# Mutating a minibinder against the KH-like domain of Der

The target is the KH-like domain of the GTPase Der from *Gloeobacter violaceus*.

Target sequence: RRVSTSVLNEALQDALLWRSPPASRQGRQGKVYYATQIATNPPTFVLFVNDTKLFKEGYRRYLEGQFRGSLGFEGSPVRFIFRGKP

Starting binder sequence: SEEEERKEEDREFLRSLLPLAEALEEKFEKGKIKKSDNNVDFVEEMIDDEELKEKFFKLFELIERGMEAKEEVREMVEKIKERVREMLEELN

Predicted starting complex, target first:
């Protein structure tokens, strides 16, 4: 199943408004730039972020739950990849 | 090998830019574009190719001009896609 990039990013923006990404101890604010889908079996989404270390398991589960709920993937095998700068 | 893994990661990143550019055009045409959709930080921080960066920044400028630039937005999205495909071929 494929979801359009426009729909993905609307869901992303809604999730970020409800709960902002964490910041580091030094005050660096986590950012999620975009989301895109790179595979369908299973559906696999890439979220481009400024620093993967800021996106720890708790916040990742929050975003994943928001995507599953908003896009209709509840209870389905879905993969989420957080990709930062090399 | 690490070289092949790096090439595959680069291909995946480049391929992701195609639907991103298309989504920007789609939102623009539907009148749903927001300023946050023109993500300058993403382009500056994640894209290394200077030609591709310049095309994205030009696209953002055209989008800011509004619907009078509709044809130019469409043309710039196609140029971005062409550059991305060219870069993918260079990785082969």
């Amino acid at each position: 199943r494929r979801v359009s990039t426009s729909v993905l990013n609307e869901a992303l923006q809604d999730a970020l408004l409800w709960r902002s990404p964490p910041a580091s101890r030094q005050g660096r604010q986590g950012k999620v730039y975009y989301a895109t889908q790179i595979a369908t079996n299973p559906p696999t989404f890439v979220l481009f972020v400024n620093d993967t270390k800021l996106f720890k398991e708790g916040y990742r589960r929050y975003l994943e739950g928001q995507f599953r709920g908003s896009l209709g993937f509840e209870g389905s095998p879905v993969r989420f990849i957080f990709r930062g700068k090399p | 090998s690490e070289e092949e893994e790096r090439k595959e990661e680069d291909r995946e990143f480049l391929r992701s830019l195609l639907p991103l550019a298309e989504a920007l055009e789609e939102k623009f045409e539907k009148g749903k574009i927001k300023k946050s959709d023109n993500n300058v930080d993403f382009v500056e921080e994640m894209i290394d190719d200077e030609e591709l960066k310049e095309k994205f920044f030009k696209l953002f400028e055209l989008i800011e001009r509004g619907m009078e630039a509709k044809e130019e937005v469409r043309e710039m999205v196609e140029k971005i896609k062409e550059r991305v495909r060219e870069m993918l071929e260079e990785l082969n």

All structures and binding effects described here are computed, and none has been measured.

## Round 1: L20I

Leu20, in the binder's first helix, rests against target Tyr34. With isoleucine, predicted binding is greatly improved, and this variant becomes the incumbent, the design on which further mutations are made. Ile20 keeps the contact, while binder Pro19 and Asn39 gain contacts with target Thr5 and Tyr33, respectively. Branching nearer the backbone may seat the helix better.

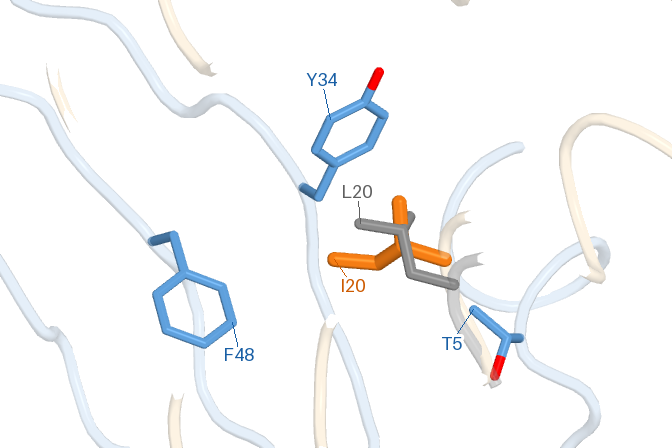
L20I with target Thr5, Tyr34 and Phe48, showing the old side chain in gray, the new in orange and target residues in blue. Here and below, any dashes link polar atoms that lie close in one sampled model; the text follows the consensus of the predictions, so the two can differ.

## Round 2: I20V

Valine shortens binder Ile20, which contacts target Tyr34, by one carbon. The mutation is computed to be strongly unfavorable. Val20 still reaches Tyr34, but binder Asn39 loses its backbone hydrogen bond to that residue, and binder Ala23 leaves target Ser6. Branching alone is apparently insufficient, and Ile20 stays.

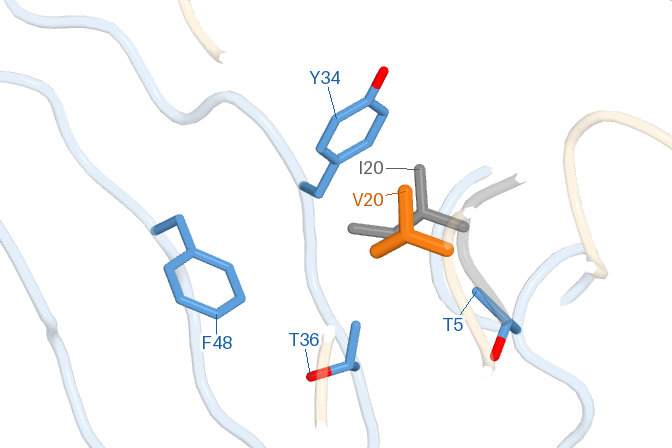
I20V with target Thr5, Tyr34, Thr36 and Phe48.

## Round 3: F42I

Phe42, in the binder's second helix, lies against target Tyr33, Tyr34 and Phe48. Isoleucine is predicted to destabilize the complex severely and is rejected. The binder can no longer be placed reliably, suggesting that this aromatic cluster needs a broad ring against it.

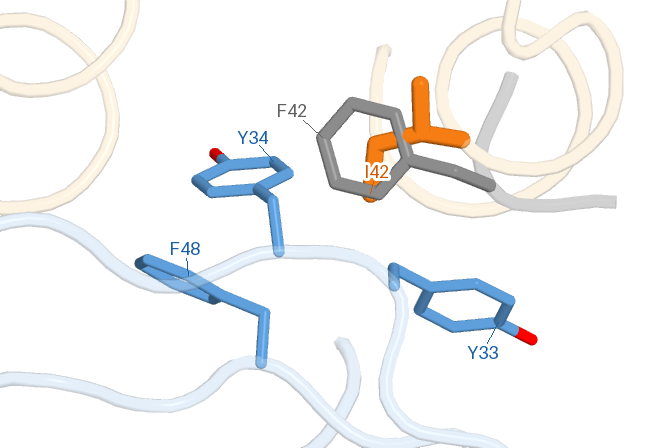
F42I with target Tyr33, Tyr34 and Phe48.

## Round 4: D37M

Binder loop residue Asp37 makes a backbone hydrogen bond to target Tyr34. Methionine reduces predicted binding, so the incumbent stands. Met37 finds no lasting partner, and binder Asn39 loses contact with target Tyr33 and Tyr34, although binder Ser16 gains a hydrogen bond to the latter. Aspartate may help shape the loop.

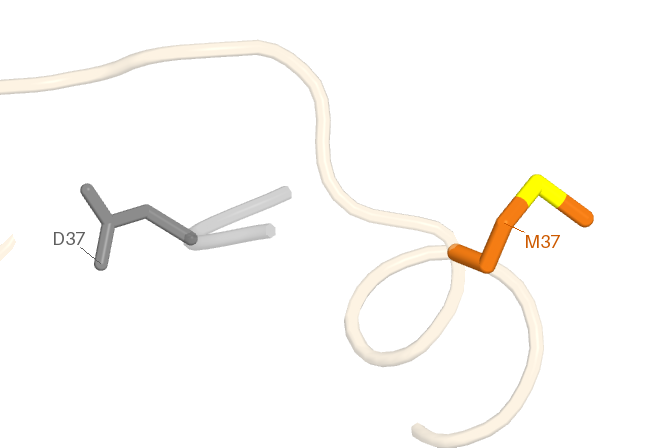
D37M, with the old binder laid onto the new pose and no target residue near enough to draw.

## Round 5: E45P

Glu45, in the binder's second helix, forms a backbone hydrogen bond to target Lys85. With proline the modelled interface deteriorates sharply, and Glu45 is retained. No dependable binding arrangement emerges. Proline lacks an amide hydrogen and probably distorts the helix.

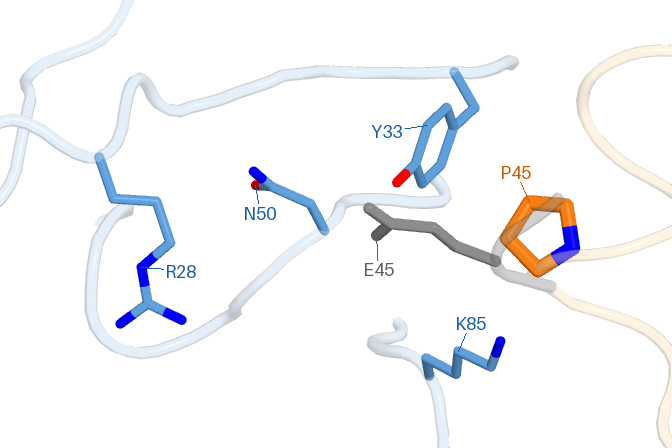
E45P with target Arg28, Tyr33, Asn50 and Lys85.

## Round 6: M46E

Next along that helix, binder Met46 touches target Tyr33, Phe48, Gly84 and Lys85. Glutamate is computed to be highly unfavorable and is discarded. The binder's placement becomes uncertain, plausibly because burying a charge against aromatic rings is costly.

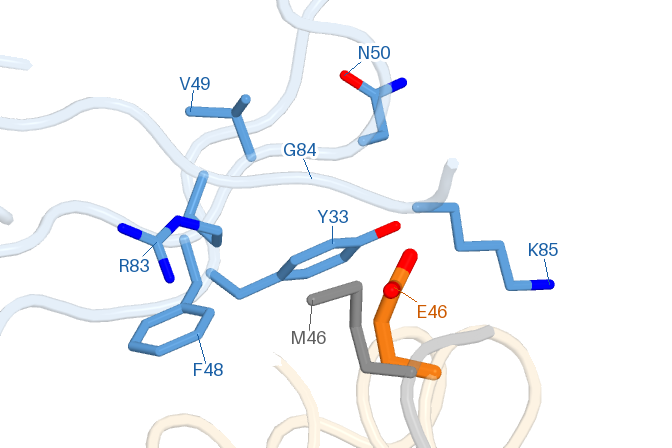
M46E with target Tyr33, Phe48, Gly84, Lys85 and their neighbors.

## Round 7: F60W

From the binder's third helix, Phe60 grazes target Tyr34. Tryptophan is predicted to destabilize the complex, so Phe60 remains. Trp60 makes no persistent target contact. Binder Asp37 and Asn39 lose their backbone hydrogen bonds to target Tyr34, while Asn39 trades packing against target Tyr33 for a bond to its backbone. The larger ring may displace the loop.

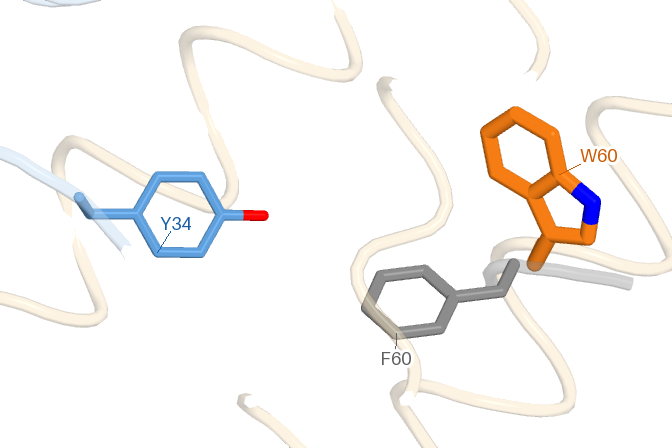
F60W beside target Tyr34.

## Round 8: E26R

Glu26, in the binder's first helix, only brushes target Ser6. Reversing its charge greatly reduces predicted binding, and the incumbent is kept. Arg26 has no regular target partner, binder Ser16 loses packing against target Thr36, and binder Asn39 loses its backbone bond to target Tyr34. These contacts do not readily explain so large an effect.

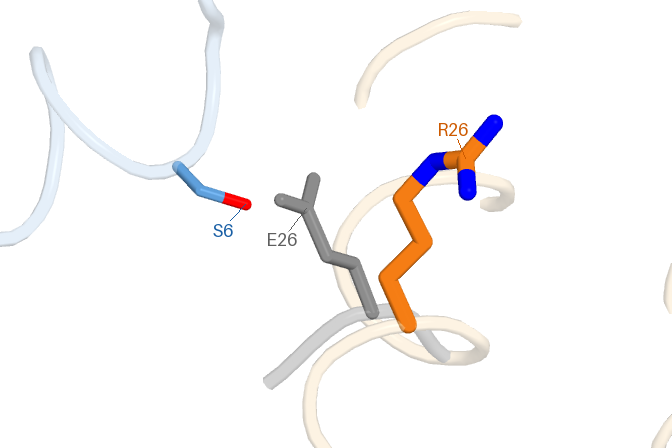
E26R beside target Ser6.

## Round 9: A23S

Ala23, in the binder's first helix, meets target Thr5 and Ser6. Predicted binding is essentially unchanged with serine, so alanine stays. Ser23 touches the same residues, and its hydroxyl seems to add little.

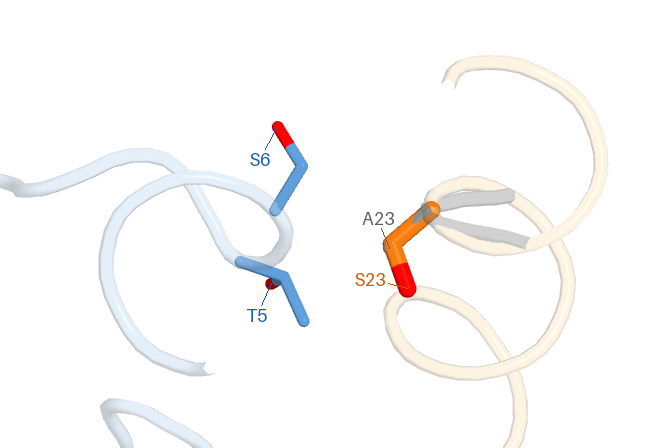
A23S with target Thr5 and Ser6.

## Round 10: N38L

Binder loop residue Asn38 makes marginal contact with target Tyr34. Leucine is computed to be favorable and joins L20I in the incumbent. Its own contact is equally slight, but binder Lys27 gains a salt bridge with target Glu10. The benefit may be indirect, arising from how leucine's shape settles the loop.

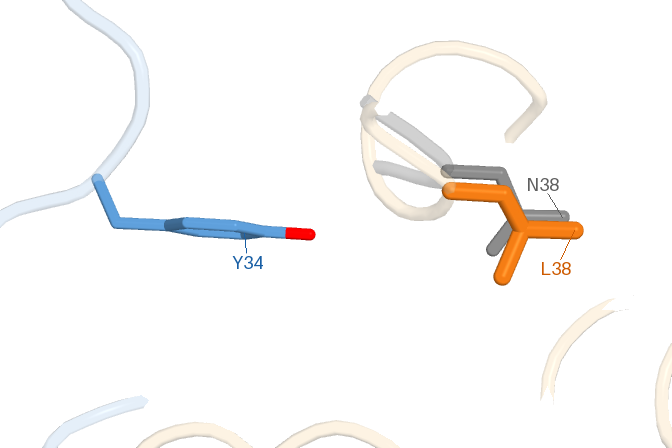
N38L beside target Tyr34.

## Round 11: E45Y

Binder Glu45 now leans on target Tyr33 while keeping its backbone bond to target Lys85. Tyrosine is predicted to destabilize the complex substantially and is not adopted. Tyr45 scarcely reaches either partner, and binder Pro19 leaves target Thr5, though binder Asn39 and Asp41 gain contacts with target Tyr33. A bulky neutral ring appears a poor substitute for glutamate near the target's lysines.

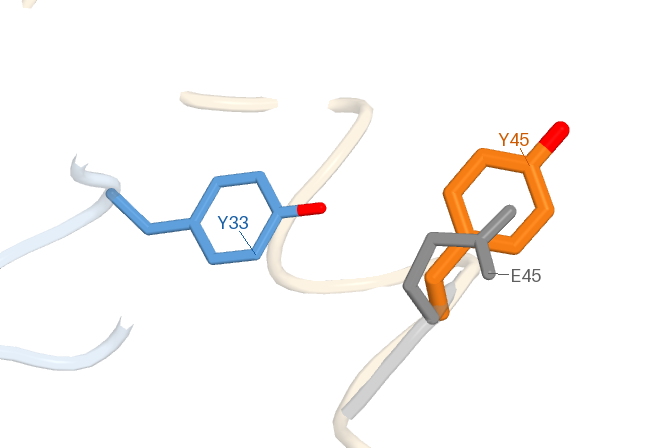
E45Y beside target Tyr33.

## Round 12: A23L

Leucine enlarges binder Ala23, which sits against target Thr5 and Ser6. The mutation is computed to be roughly neutral, leaving the incumbent in place. Leu23 additionally reaches target Asn9, and binder Asp41 meets target Tyr33. However, binder Lys27 loses target Ser6 and Glu10, and binder Asn39 its backbone bond to target Tyr34. Gains and losses seem to cancel.

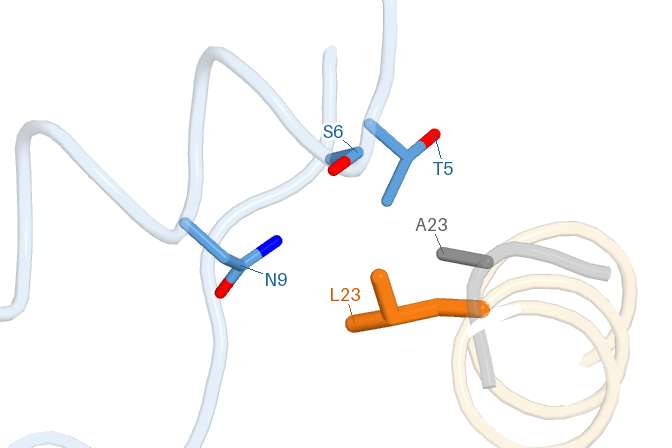
A23L with target Thr5, Ser6 and Asn9.

## Round 13: I20F

In the incumbent, Ile20 fits against target Tyr34 and Thr36. The modelled interface deteriorates greatly with phenylalanine, which is rejected. Phe20 holds no consistent contact, binder Ala23 and Lys27 leave target Ser6, and binder Ser16 switches its hydrogen bond from target Thr36 to Tyr34. The ring is probably too large and shifts the helix.

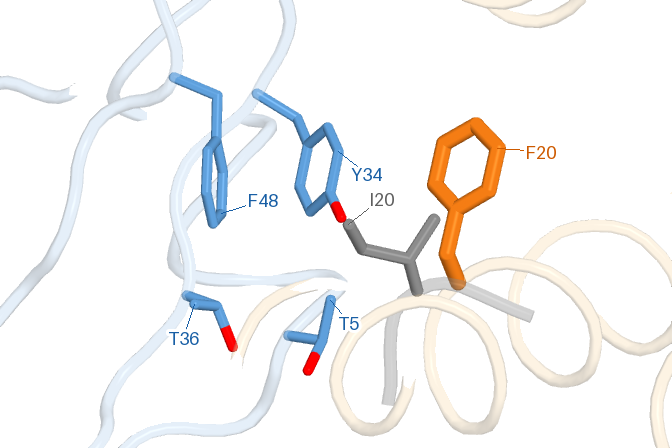
I20F with target Thr5, Tyr34, Thr36 and Phe48.

## Round 14: D41I

Asp41, early in the binder's second helix, forms a salt bridge with target Lys31. Predicted binding is drastically reduced with isoleucine, so aspartate stays. The variant has no trustworthy bound structure, and removal of the charge pair likely contributes.

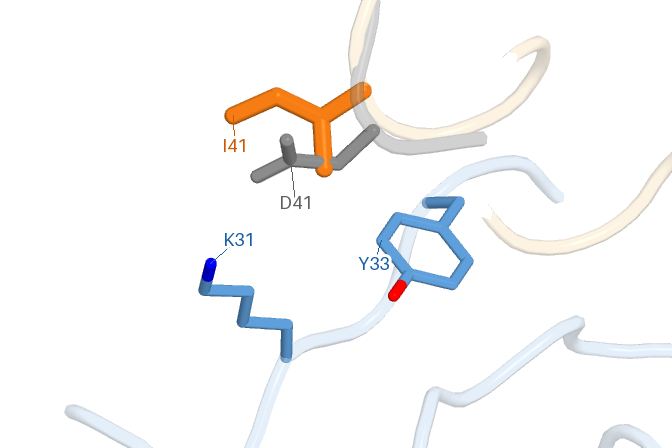
D41I with target Lys31 and Tyr33.

## Round 15: D10M

Asp10, in the binder's first helix, has no sustained target contact. Methionine is predicted to stabilize the complex strongly and enters the incumbent. Both Met10 and binder Phe13 now lie against target Pro86. The flexible nonpolar side chain appears to extend the hydrophobic interface over the proline ring.

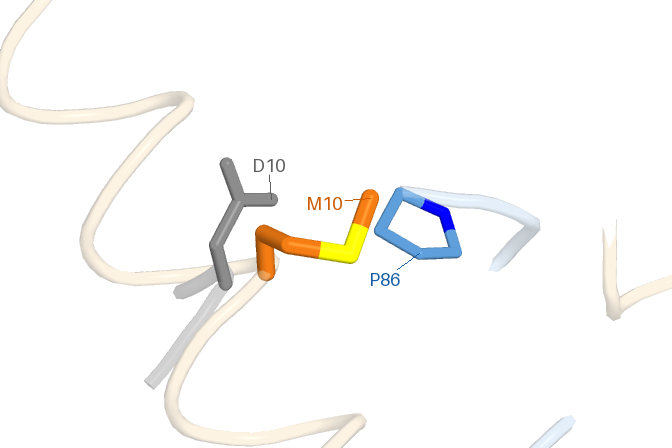
D10M beside target Pro86.

## Round 16: D41P

Proline replaces binder Asp41, still paired with target Lys31. This mutation is computed to be unfavorable and is dropped. Pro41 only skims target Lys31 and Tyr33, and binder Asn39 exchanges its backbone bond to target Tyr34 for a bond to the Tyr33 backbone. As with isoleucine, the missing salt bridge is a likely cause.

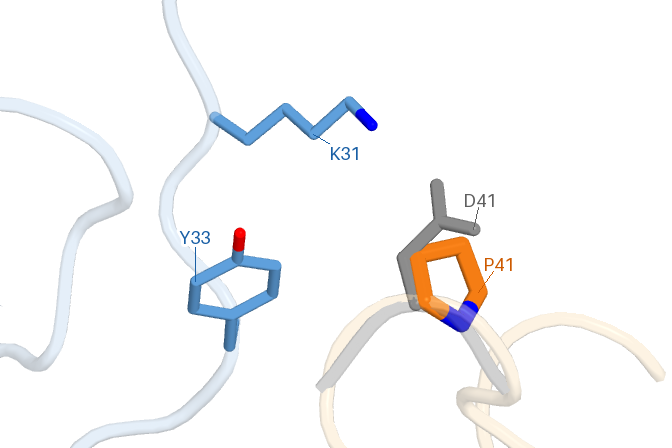
D41P with target Lys31 and Tyr33.

## Round 17: L38F

Binder Leu38 lightly touches target Tyr34. With phenylalanine the modelled interface deteriorates, so leucine is retained. Phe38 finds no stable target partner. Binder Lys27 and Ser36 lose packing against target Glu10 and Gln13, respectively, although binder Asn39 gains a bond to the backbone of target Tyr33. The ring may fit the loop less well.

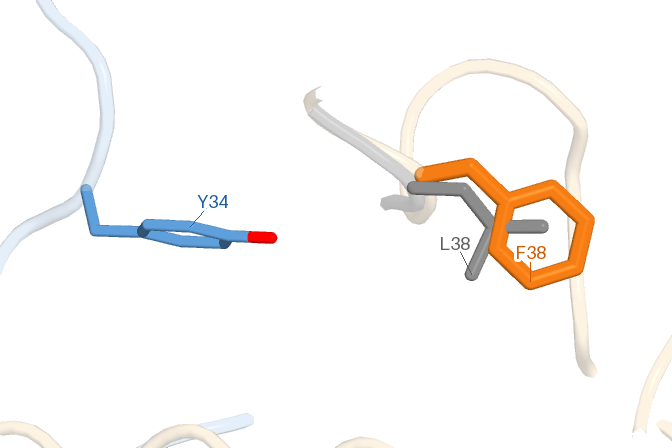
L38F beside target Tyr34.

## The final design: D10M+L20I+N38L

The best design of the series carries three mutations, and its predicted binding is greatly improved over the start, with a confidently modelled interface.

Final binder sequence: SEEEERKEEMREFLRSLLPIAEALEEKFEKGKIKKSDLNVDFVEEMIDDEELKEKFFKLFELIERGMEAKEEVREMVEKIKERVREMLEELN

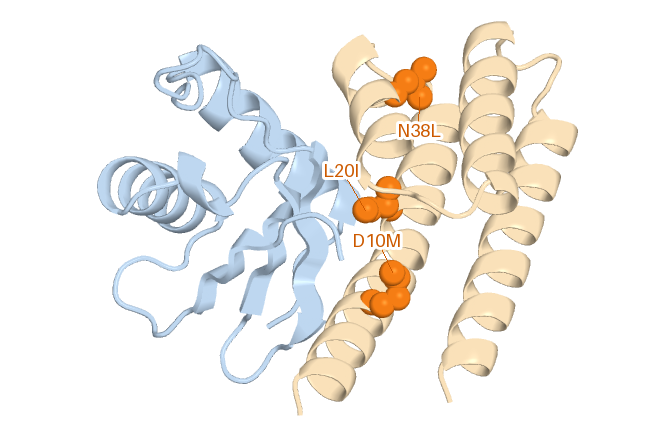
The final complex, with the target pale blue, the binder pale orange and the side chains of D10M+L20I+N38L as orange spheres.

## What this target wants from a binder

The predictions favor well-fitted nonpolar side chains over target Tyr33, Tyr34, Phe48 and Pro86. On the binder, that means an aromatic ring at 42, methionines at 10 and 46, and isoleucine at 20, where leucine, valine and phenylalanine all fare much worse.

Around this core, they favor acidic binder residues at 41 and 45, both paired with target Lys31 in the final model. In the binder's loop, Asp37 and Leu38 are preferred, and backbone hydrogen bonds from Asp37 and Asn39 to target Tyr34 appear worth preserving. Binder position 23 tolerates alanine, serine or leucine.

The changes to avoid in the binder are a negative charge at 46, loss of the acids at 41 and 45, and larger aromatic side chains at 20, 38 or 60. Arginine at 26 is also disfavored, showing that a position with little target contact can still matter to predicted binding.